Side chains at the interface of a minibinder and a DUF302 protein

The target was a bacterial DUF302 domain-containing protein, possibly a single domain of it. Its binding site combined a strand, a neighboring helical surface and a short hydrophobic stretch of loop.

Target sequence: MEYALKKETSLSYEEALQKLPELLKEQGFGVLTEIDVKETLKKKLDVDYDKYKILGACNPKFAYKALSNEPEVGVLLPCNVVVHEKDGKTMIMAFNPINIGQMSDNPTLKELGTEVKSAFEQIFAKIPG

Starting minibinder, 66 residues: SLTLREAAERVREDPANRAELNRFLRREAGGRVSPPLVDFLTADLTAAVINGNRYSEEAYLDFLRS

All structures and outcomes described here were computed predictions, unverified by measurement.

At the start, a binder loop made backbone hydrogen bonds with Leu32 and Glu34 of the target strand, while the binder's third and fourth helices met target residues including Leu32, Pro60, Tyr64, Leu67 and Pro78. Each candidate was made from the running best and compared with it.

The first candidate had aspartate in place of Leu37, and contact with the target was predicted to weaken. From the binder's third helix, leucine had rested against the target's Ala63 and Tyr64. The variant could not be placed reliably, plausibly because a carboxylate is costly to bury against a nonpolar surface.

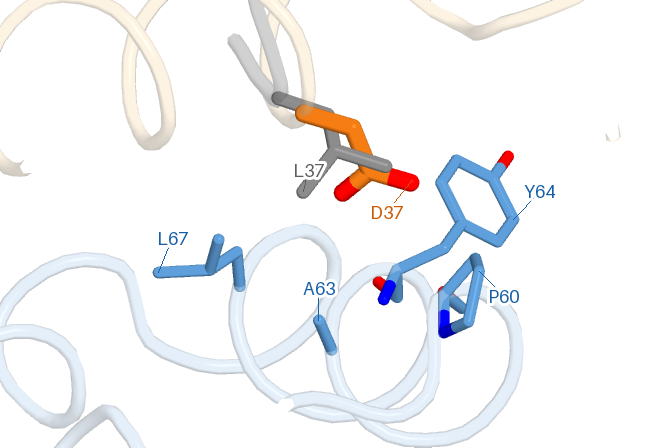
Aspartate in place of binder Leu37, with the old side chain gray, the new one orange, and target Pro60, Ala63, Tyr64 and Leu67 blue. Here and below, any dashes link polar atoms that lie close in one sampled model; the text goes by what most predictions agree on, which may be fewer bonds.

Per the model, glutamine in place of Arg54 with alanine in place of Ser56 probably impaired recognition severely. These loop residues had made the backbone hydrogen bonds to target Glu34 and Leu32, respectively, and no dependable binding arrangement remained. Since the new residues offered the same backbone groups, the contacts alone did not explain the loss.

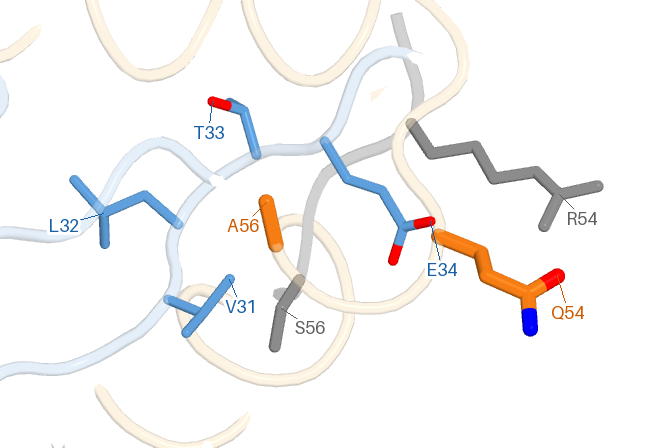
Glutamine and alanine in place of binder Arg54 and Ser56, overlaid on the earlier pose beside target Leu32 and Glu34.

The mutant with phenylalanine in place of Leu37 was expected to bind less avidly than the running best. Leucine's packing on target Ala63 and Tyr64 gave way to an uncertain placement. With both an acid and an aromatic ring disfavored, this position seemed to depend on shape as well as hydrophobicity.

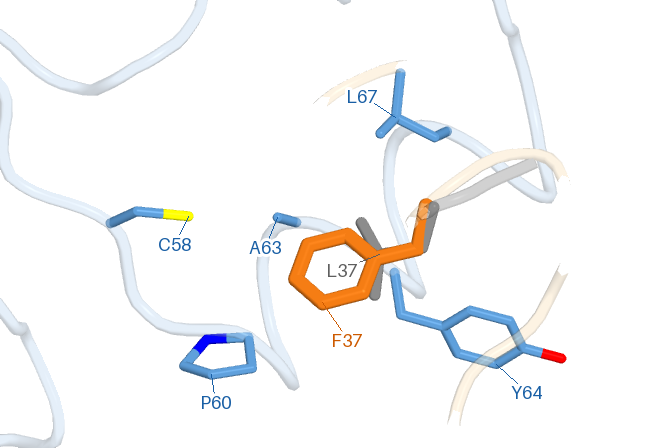
Phenylalanine in place of binder Leu37, near target Pro60, Ala63 and Tyr64.

With isoleucine in place of Tyr55, predicted affinity was compromised. This loop tyrosine had only grazed target Leu32 and Thr33, yet the variant had no clear position on the target. A beta-branched residue may have altered the loop between its hydrogen-bonding positions.

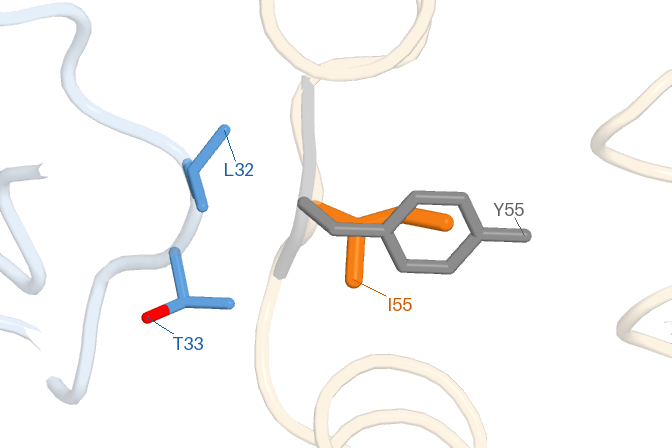
Isoleucine in place of binder Tyr55, beside target Leu32 and Thr33.

In simulations, the candidate with histidine in place of Phe40 and lysine in place of Tyr60 was predicted to bind far less favorably. Phe40, in the third helix, had lain against target Leu67, Leu77 and Pro78, and Tyr60, in the fourth, against Leu32 and Thr33. No convincing complex emerged. More polar side chains probably suited these largely nonpolar surfaces poorly, though the two effects could not be separated.

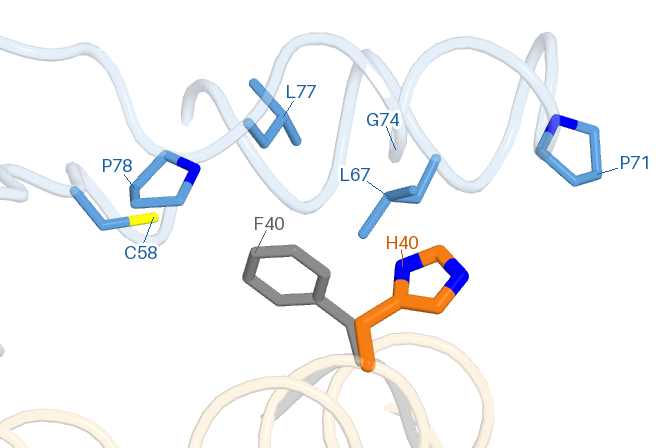
Histidine in place of binder Phe40, overlaid on the earlier pose among target Leu67, Leu77 and Pro78.

When isoleucine was put in place of Leu41 and arginine in place of Tyr60, binding was predicted to weaken sharply. Leu41, in the third helix, had scarcely reached target Leu32, whereas Tyr60 had packed against the strand. The binder's placement became doubtful. A positive charge at binder position 60 was again a suspect, but again it had not come alone.

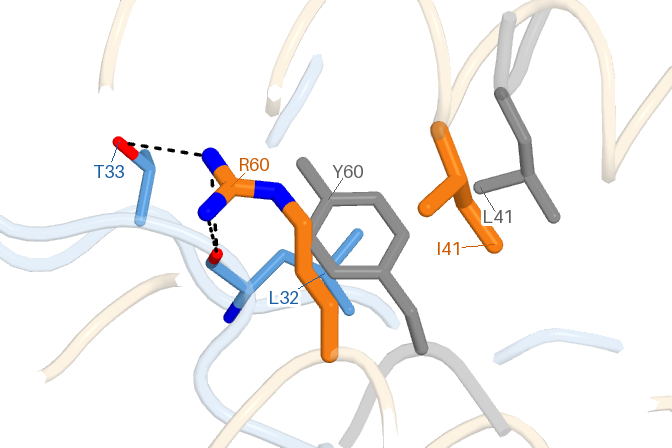
Isoleucine and arginine in place of binder Leu41 and Tyr60, near target Leu32 and Thr33.

According to the model, aspartate in place of Asn53 with arginine in place of Tyr55 probably harmed recognition greatly. The asparagine had leaned on target Ile35, and the tyrosine had lightly touched the strand. Neither new residue could be located with confidence. Added charges may have disturbed the loop where it approached hydrophobic target side chains.

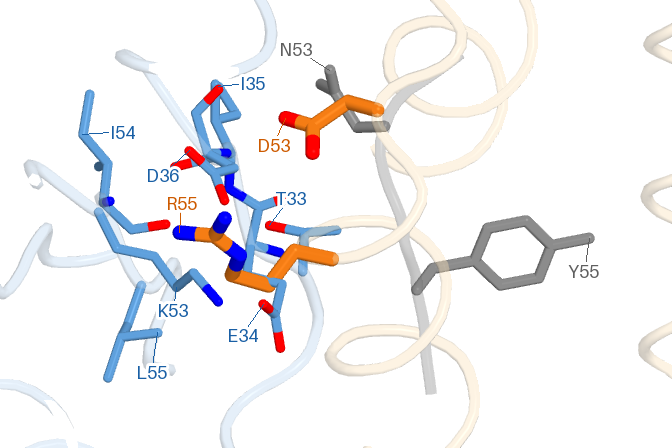
Aspartate and arginine in place of binder Asn53 and Tyr55, overlaid on the earlier pose near target Thr33, Glu34 and Ile35.

The mutant with aspartate in place of Arg54 and phenylalanine in place of Tyr55 was expected to bind less tightly. Besides bonding to the backbone of target Glu34, the arginine had sat near the like charge of target Lys53. Reversing the charge could in principle have relieved that repulsion, but no reliable complex appeared, and the effect of removing the tyrosine hydroxyl could not be judged separately.

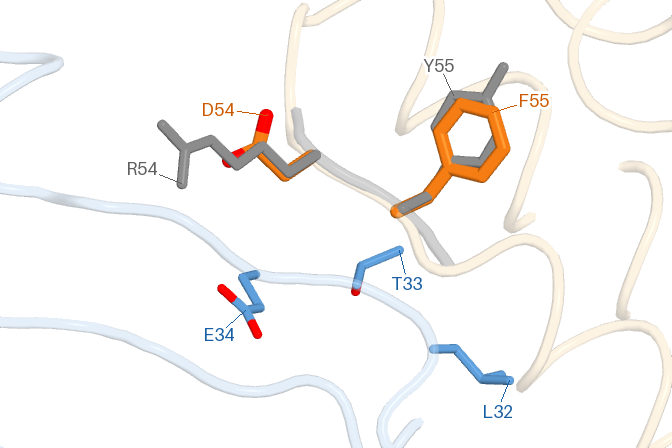
Aspartate and phenylalanine in place of binder Arg54 and Tyr55, beside target Leu32, Thr33 and Glu34.

For phenylalanine in place of Asp44 with methionine in place of Ala59, computed affinity fell. Asp44, in the third helix, had skimmed target Leu32, Thr33 and Pro78, while Ala59, in the fourth, had sat directly on Leu32. The variant's binding mode was unresolved. Both swaps added hydrophobic bulk, perhaps more than the space allowed.

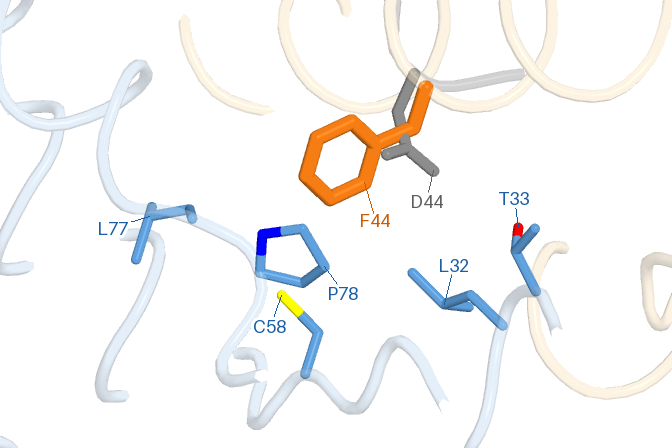
Phenylalanine in place of binder Asp44, near target Leu32, Thr33 and Pro78.

In the modelled complex, the candidate with valine in place of Leu41 and tryptophan in place of Asn53 was predicted to bind more favorably, and it became the running best. Tryptophan kept the contact with target Ile35, while valine made no lasting contact. Binder Phe40 gained target Cys58, although binder Tyr60 and Ser66 stopped packing on Thr33 and Pro60, respectively. A broad indole plausibly covered isoleucine better than a small amide had, but neither swap was tested alone.

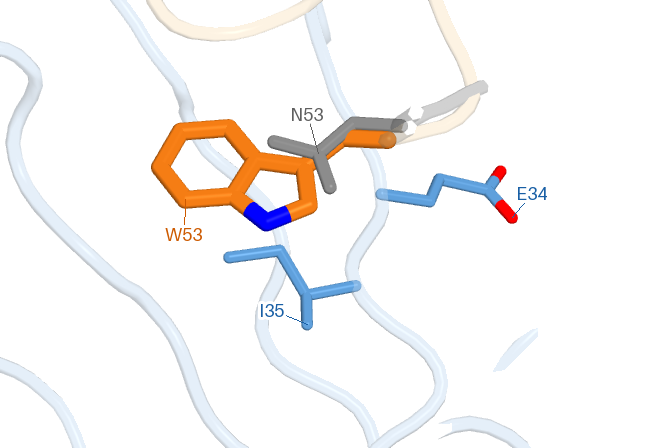
Tryptophan in place of binder Asn53, beside target Glu34 and Ile35.

With serine in place of Ala48 and tyrosine in place of Ser56, binding was predicted to weaken. The new third-helix serine hydrogen-bonded to target Thr33, which alanine had hardly touched. Tyrosine kept the backbone bond to target Leu32, packed against Val31 and Glu34, and hydrogen-bonded to Glu34. These added contacts did not account for the decline, though new hydrogen bonds must always repay those lost to water.

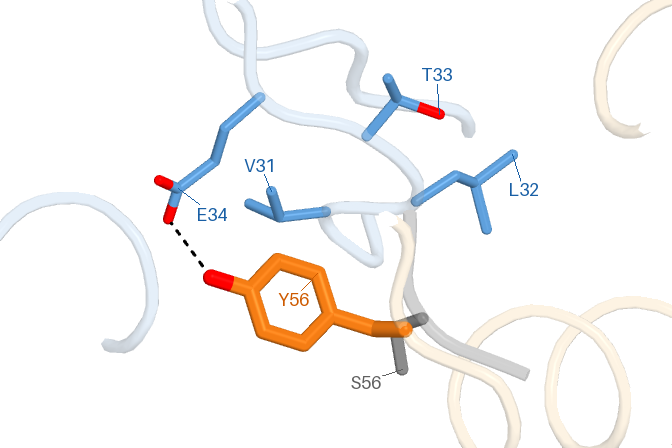
Tyrosine in place of binder Ser56, alongside target Val31, Leu32 and Glu34.

Per the model, isoleucine in place of both Trp53 and Ser66 probably left recognition about the same, so the running best stood. Binder Ile53 lay against target Thr33 as well as Ile35, while terminal Ile66 lost serine's faint touch on target Pro60. Binder Phe40 also lost target Pro78. The result suggested that a nonaromatic hydrophobic residue could serve at position 53.

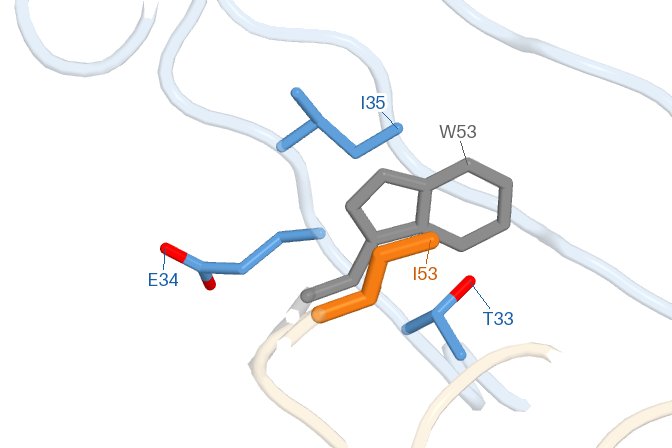
Isoleucine in place of binder Trp53, near target Thr33 and Ile35.

The mutant with leucine in place of Ala59 and alanine in place of Ser66 was expected to bind much less avidly. Ala59 had fitted against target Leu32, Ser66 had merely brushed target Pro60, and the variant found no trustworthy arrangement. Crowding at position 59 would fit both this result and the earlier one with methionine, although each involved a second swap.

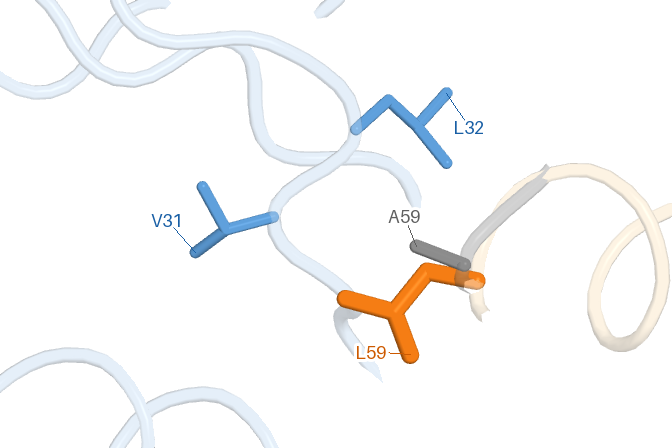
Leucine in place of binder Ala59, beside target Val31 and Leu32.

With serine in place of Phe40 and asparagine in place of Asp44, predicted affinity was badly compromised. The phenyl ring had spanned target Cys58, Leu67, Leu77 and Pro78, whereas the aspartate had made only marginal contact. The complex became uncertain, most plausibly because a small polar serine could not cover that hydrophobic patch.

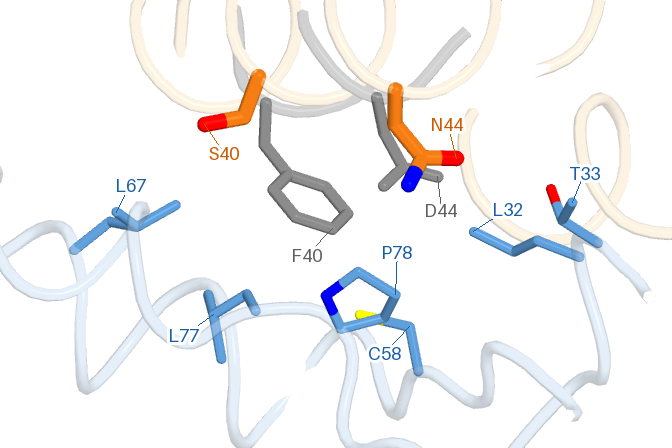
Serine and asparagine in place of binder Phe40 and Asp44, near target Cys58, Leu67, Leu77 and Pro78.

In simulations, the candidate with tryptophan in place of Phe40 and alanine in place of Phe63 was predicted to bind more favorably, and both swaps were carried forward. Tryptophan retained target Leu67, Leu77 and Pro78, gave up Cys58, reached Leu32 and Gly74, and hydrogen-bonded to the Gly74 backbone. In the fourth helix, alanine only grazed target Cys58 and Pro60, where Phe63 had packed. Binder Ser34 gained a hydrogen bond to target Ser68, and binder Pro36 met target Leu67 and Pro71.

Indole offers both a large nonpolar face and a hydrogen-bond donor, a combination that phenylalanine, histidine and serine lack. That may have suited the patch, but the smaller residue at binder position 63 could also have helped by making room.

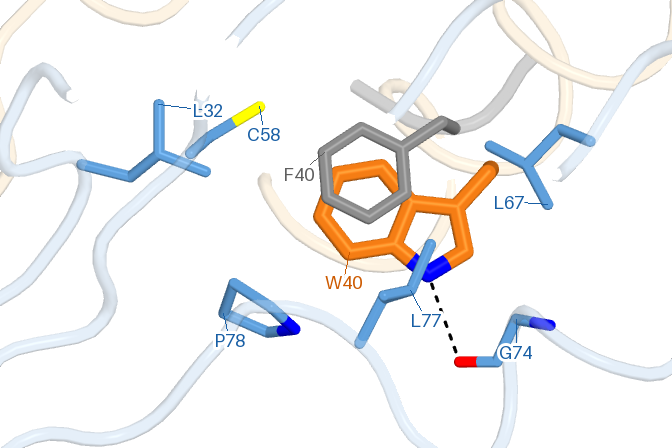
Tryptophan in place of binder Phe40, among target Leu32, Leu67, Gly74, Leu77 and Pro78.

When phenylalanine was put in place of Pro36 and isoleucine in place of Ser66, contact with the target was predicted to weaken. Proline, early in the third helix, had touched target Leu67 and Pro71, and phenylalanine kept only Pro71. Isoleucine added target Tyr64 to the existing Pro60 contact. Because Ile66 had appeared in a neutral pair before, losing the compact, rigid proline seemed the likelier cause.

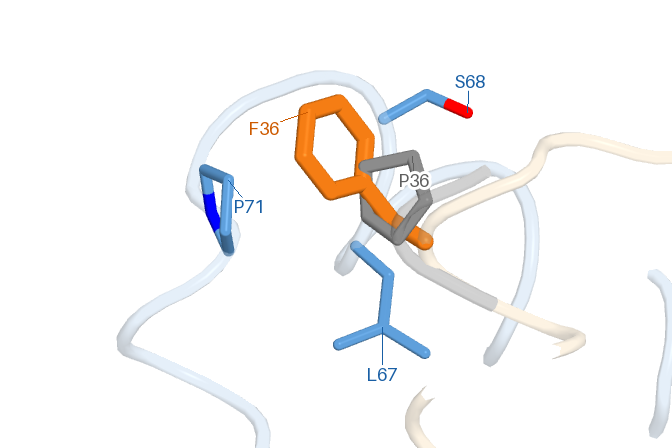
Phenylalanine in place of binder Pro36, near target Leu67, Ser68 and Pro71.

By the model's account, valine in place of both Ser34 and the binder's Ala63 probably left recognition intact, and the running best was unchanged. In the loop before the third helix, Val34 still lay on target Tyr64 but lacked the hydroxyl that had bonded to Ser68. Binder Val63 packed against target Cys58, while binder Leu37 lost Tyr64 and Leu67. Gains and losses may have cancelled.

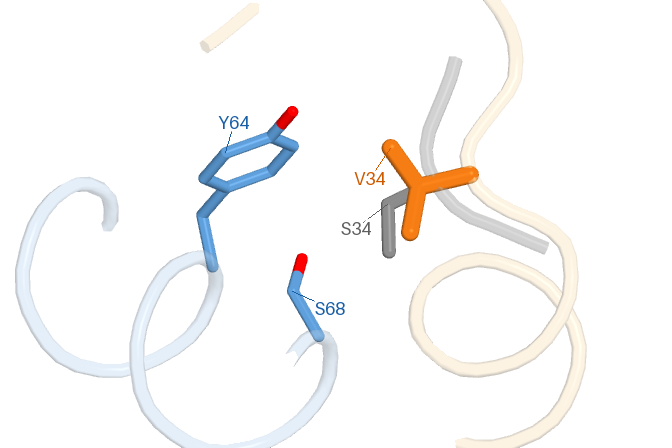
Valine in place of binder Ser34, beside target Tyr64 and Ser68.

The mutant with glycine in place of Ser34 was expected to bind more avidly, and it became the running best. Serine's packing on target Tyr64 and bond to Ser68 gave way to a hydrogen bond between the glycine backbone and Tyr64. Binder Pro36 exchanged target Pro71 for Tyr64 and Ser68, binder Leu37 exchanged Leu67 for Pro60, and binder Tyr60 lost Thr33. The gain belonged to this single swap, perhaps because glycine's small size and backbone freedom let the loop settle as it could not with serine or valine.

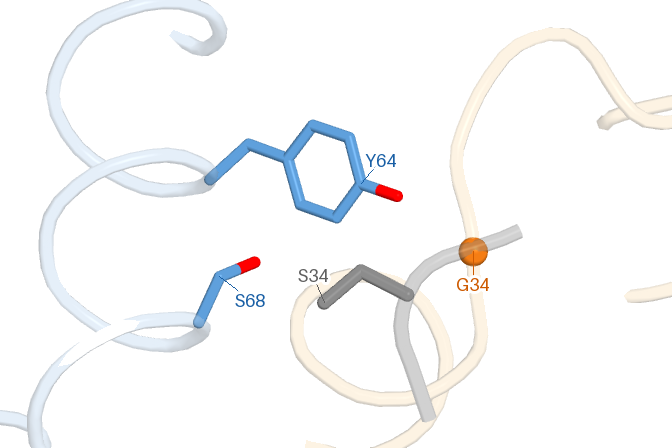
Glycine in place of binder Ser34, beside target Tyr64 and Ser68.

For arginine in place of Tyr60 with asparagine in place of Ser66, computed affinity dropped steeply. Arginine still packed against target Leu32 and added hydrogen bonds to its backbone and to Thr33, while asparagine lost the contact with target Pro60. Every candidate with a positive residue at binder position 60 had now fared much worse, suggesting a cost for placing charge against the leucine, though none isolated that swap.

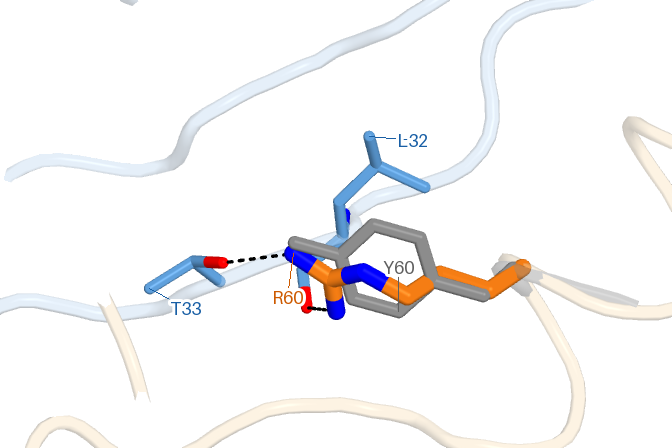
Arginine in place of binder Tyr60, near target Leu32 and Thr33.

The overall best design carried glycine in place of Ser34, tryptophan in place of Phe40, valine in place of Leu41, tryptophan in place of Asn53 and alanine in place of Phe63. It was predicted to bind far better than the start, with a confidently modelled interface.

Final sequence: SLTLREAAERVREDPANRAELNRFLRREAGGRVGPPLVDWVTADLTAAVINGWRYSEEAYLDALRS

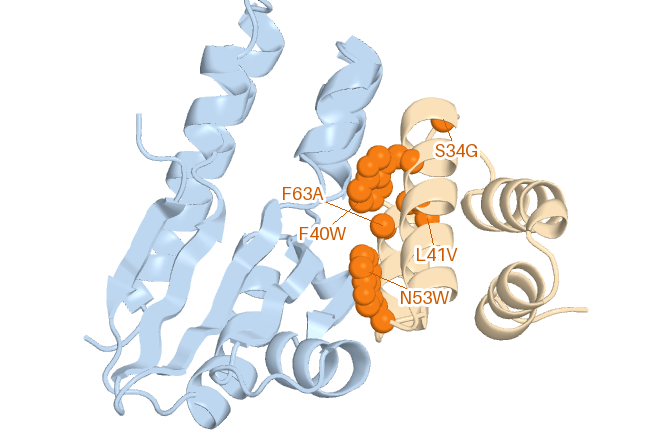
The whole final complex, with the target pale blue, the binder pale orange and the side chains that differ from the start as orange spheres.

Taken together, the predictions favored a binder that covered the target's hydrophobic patch and paired with its strand. At binder position 40 they favored tryptophan, tested alongside alanine at 63, lying against target Leu32, Leu67, Leu77 and Pro78 and bonding to the Gly74 backbone. Around target Tyr64 they favored glycine at binder position 34, proline at 36 and leucine at 37. Along the strand, the backbones of binder Arg54 and Ser56 held target Glu34 and Leu32, a hydrophobic residue at binder position 53 covered Ile35, and the binder's small Ala59 and aromatic Tyr60 rested on Leu32.

The predictions disfavored aspartate or phenylalanine at binder position 37 and isoleucine at 55. On the less direct evidence of paired swaps, they also disfavored smaller polar residues at 40, bulk at 36 or 59, positive charge at 60, and the other changes tried from 54 to 56. Extra hydrogen bonds alone did not ensure better predicted binding, which seemed to depend more on matching each side chain's size and polarity to the surface it met.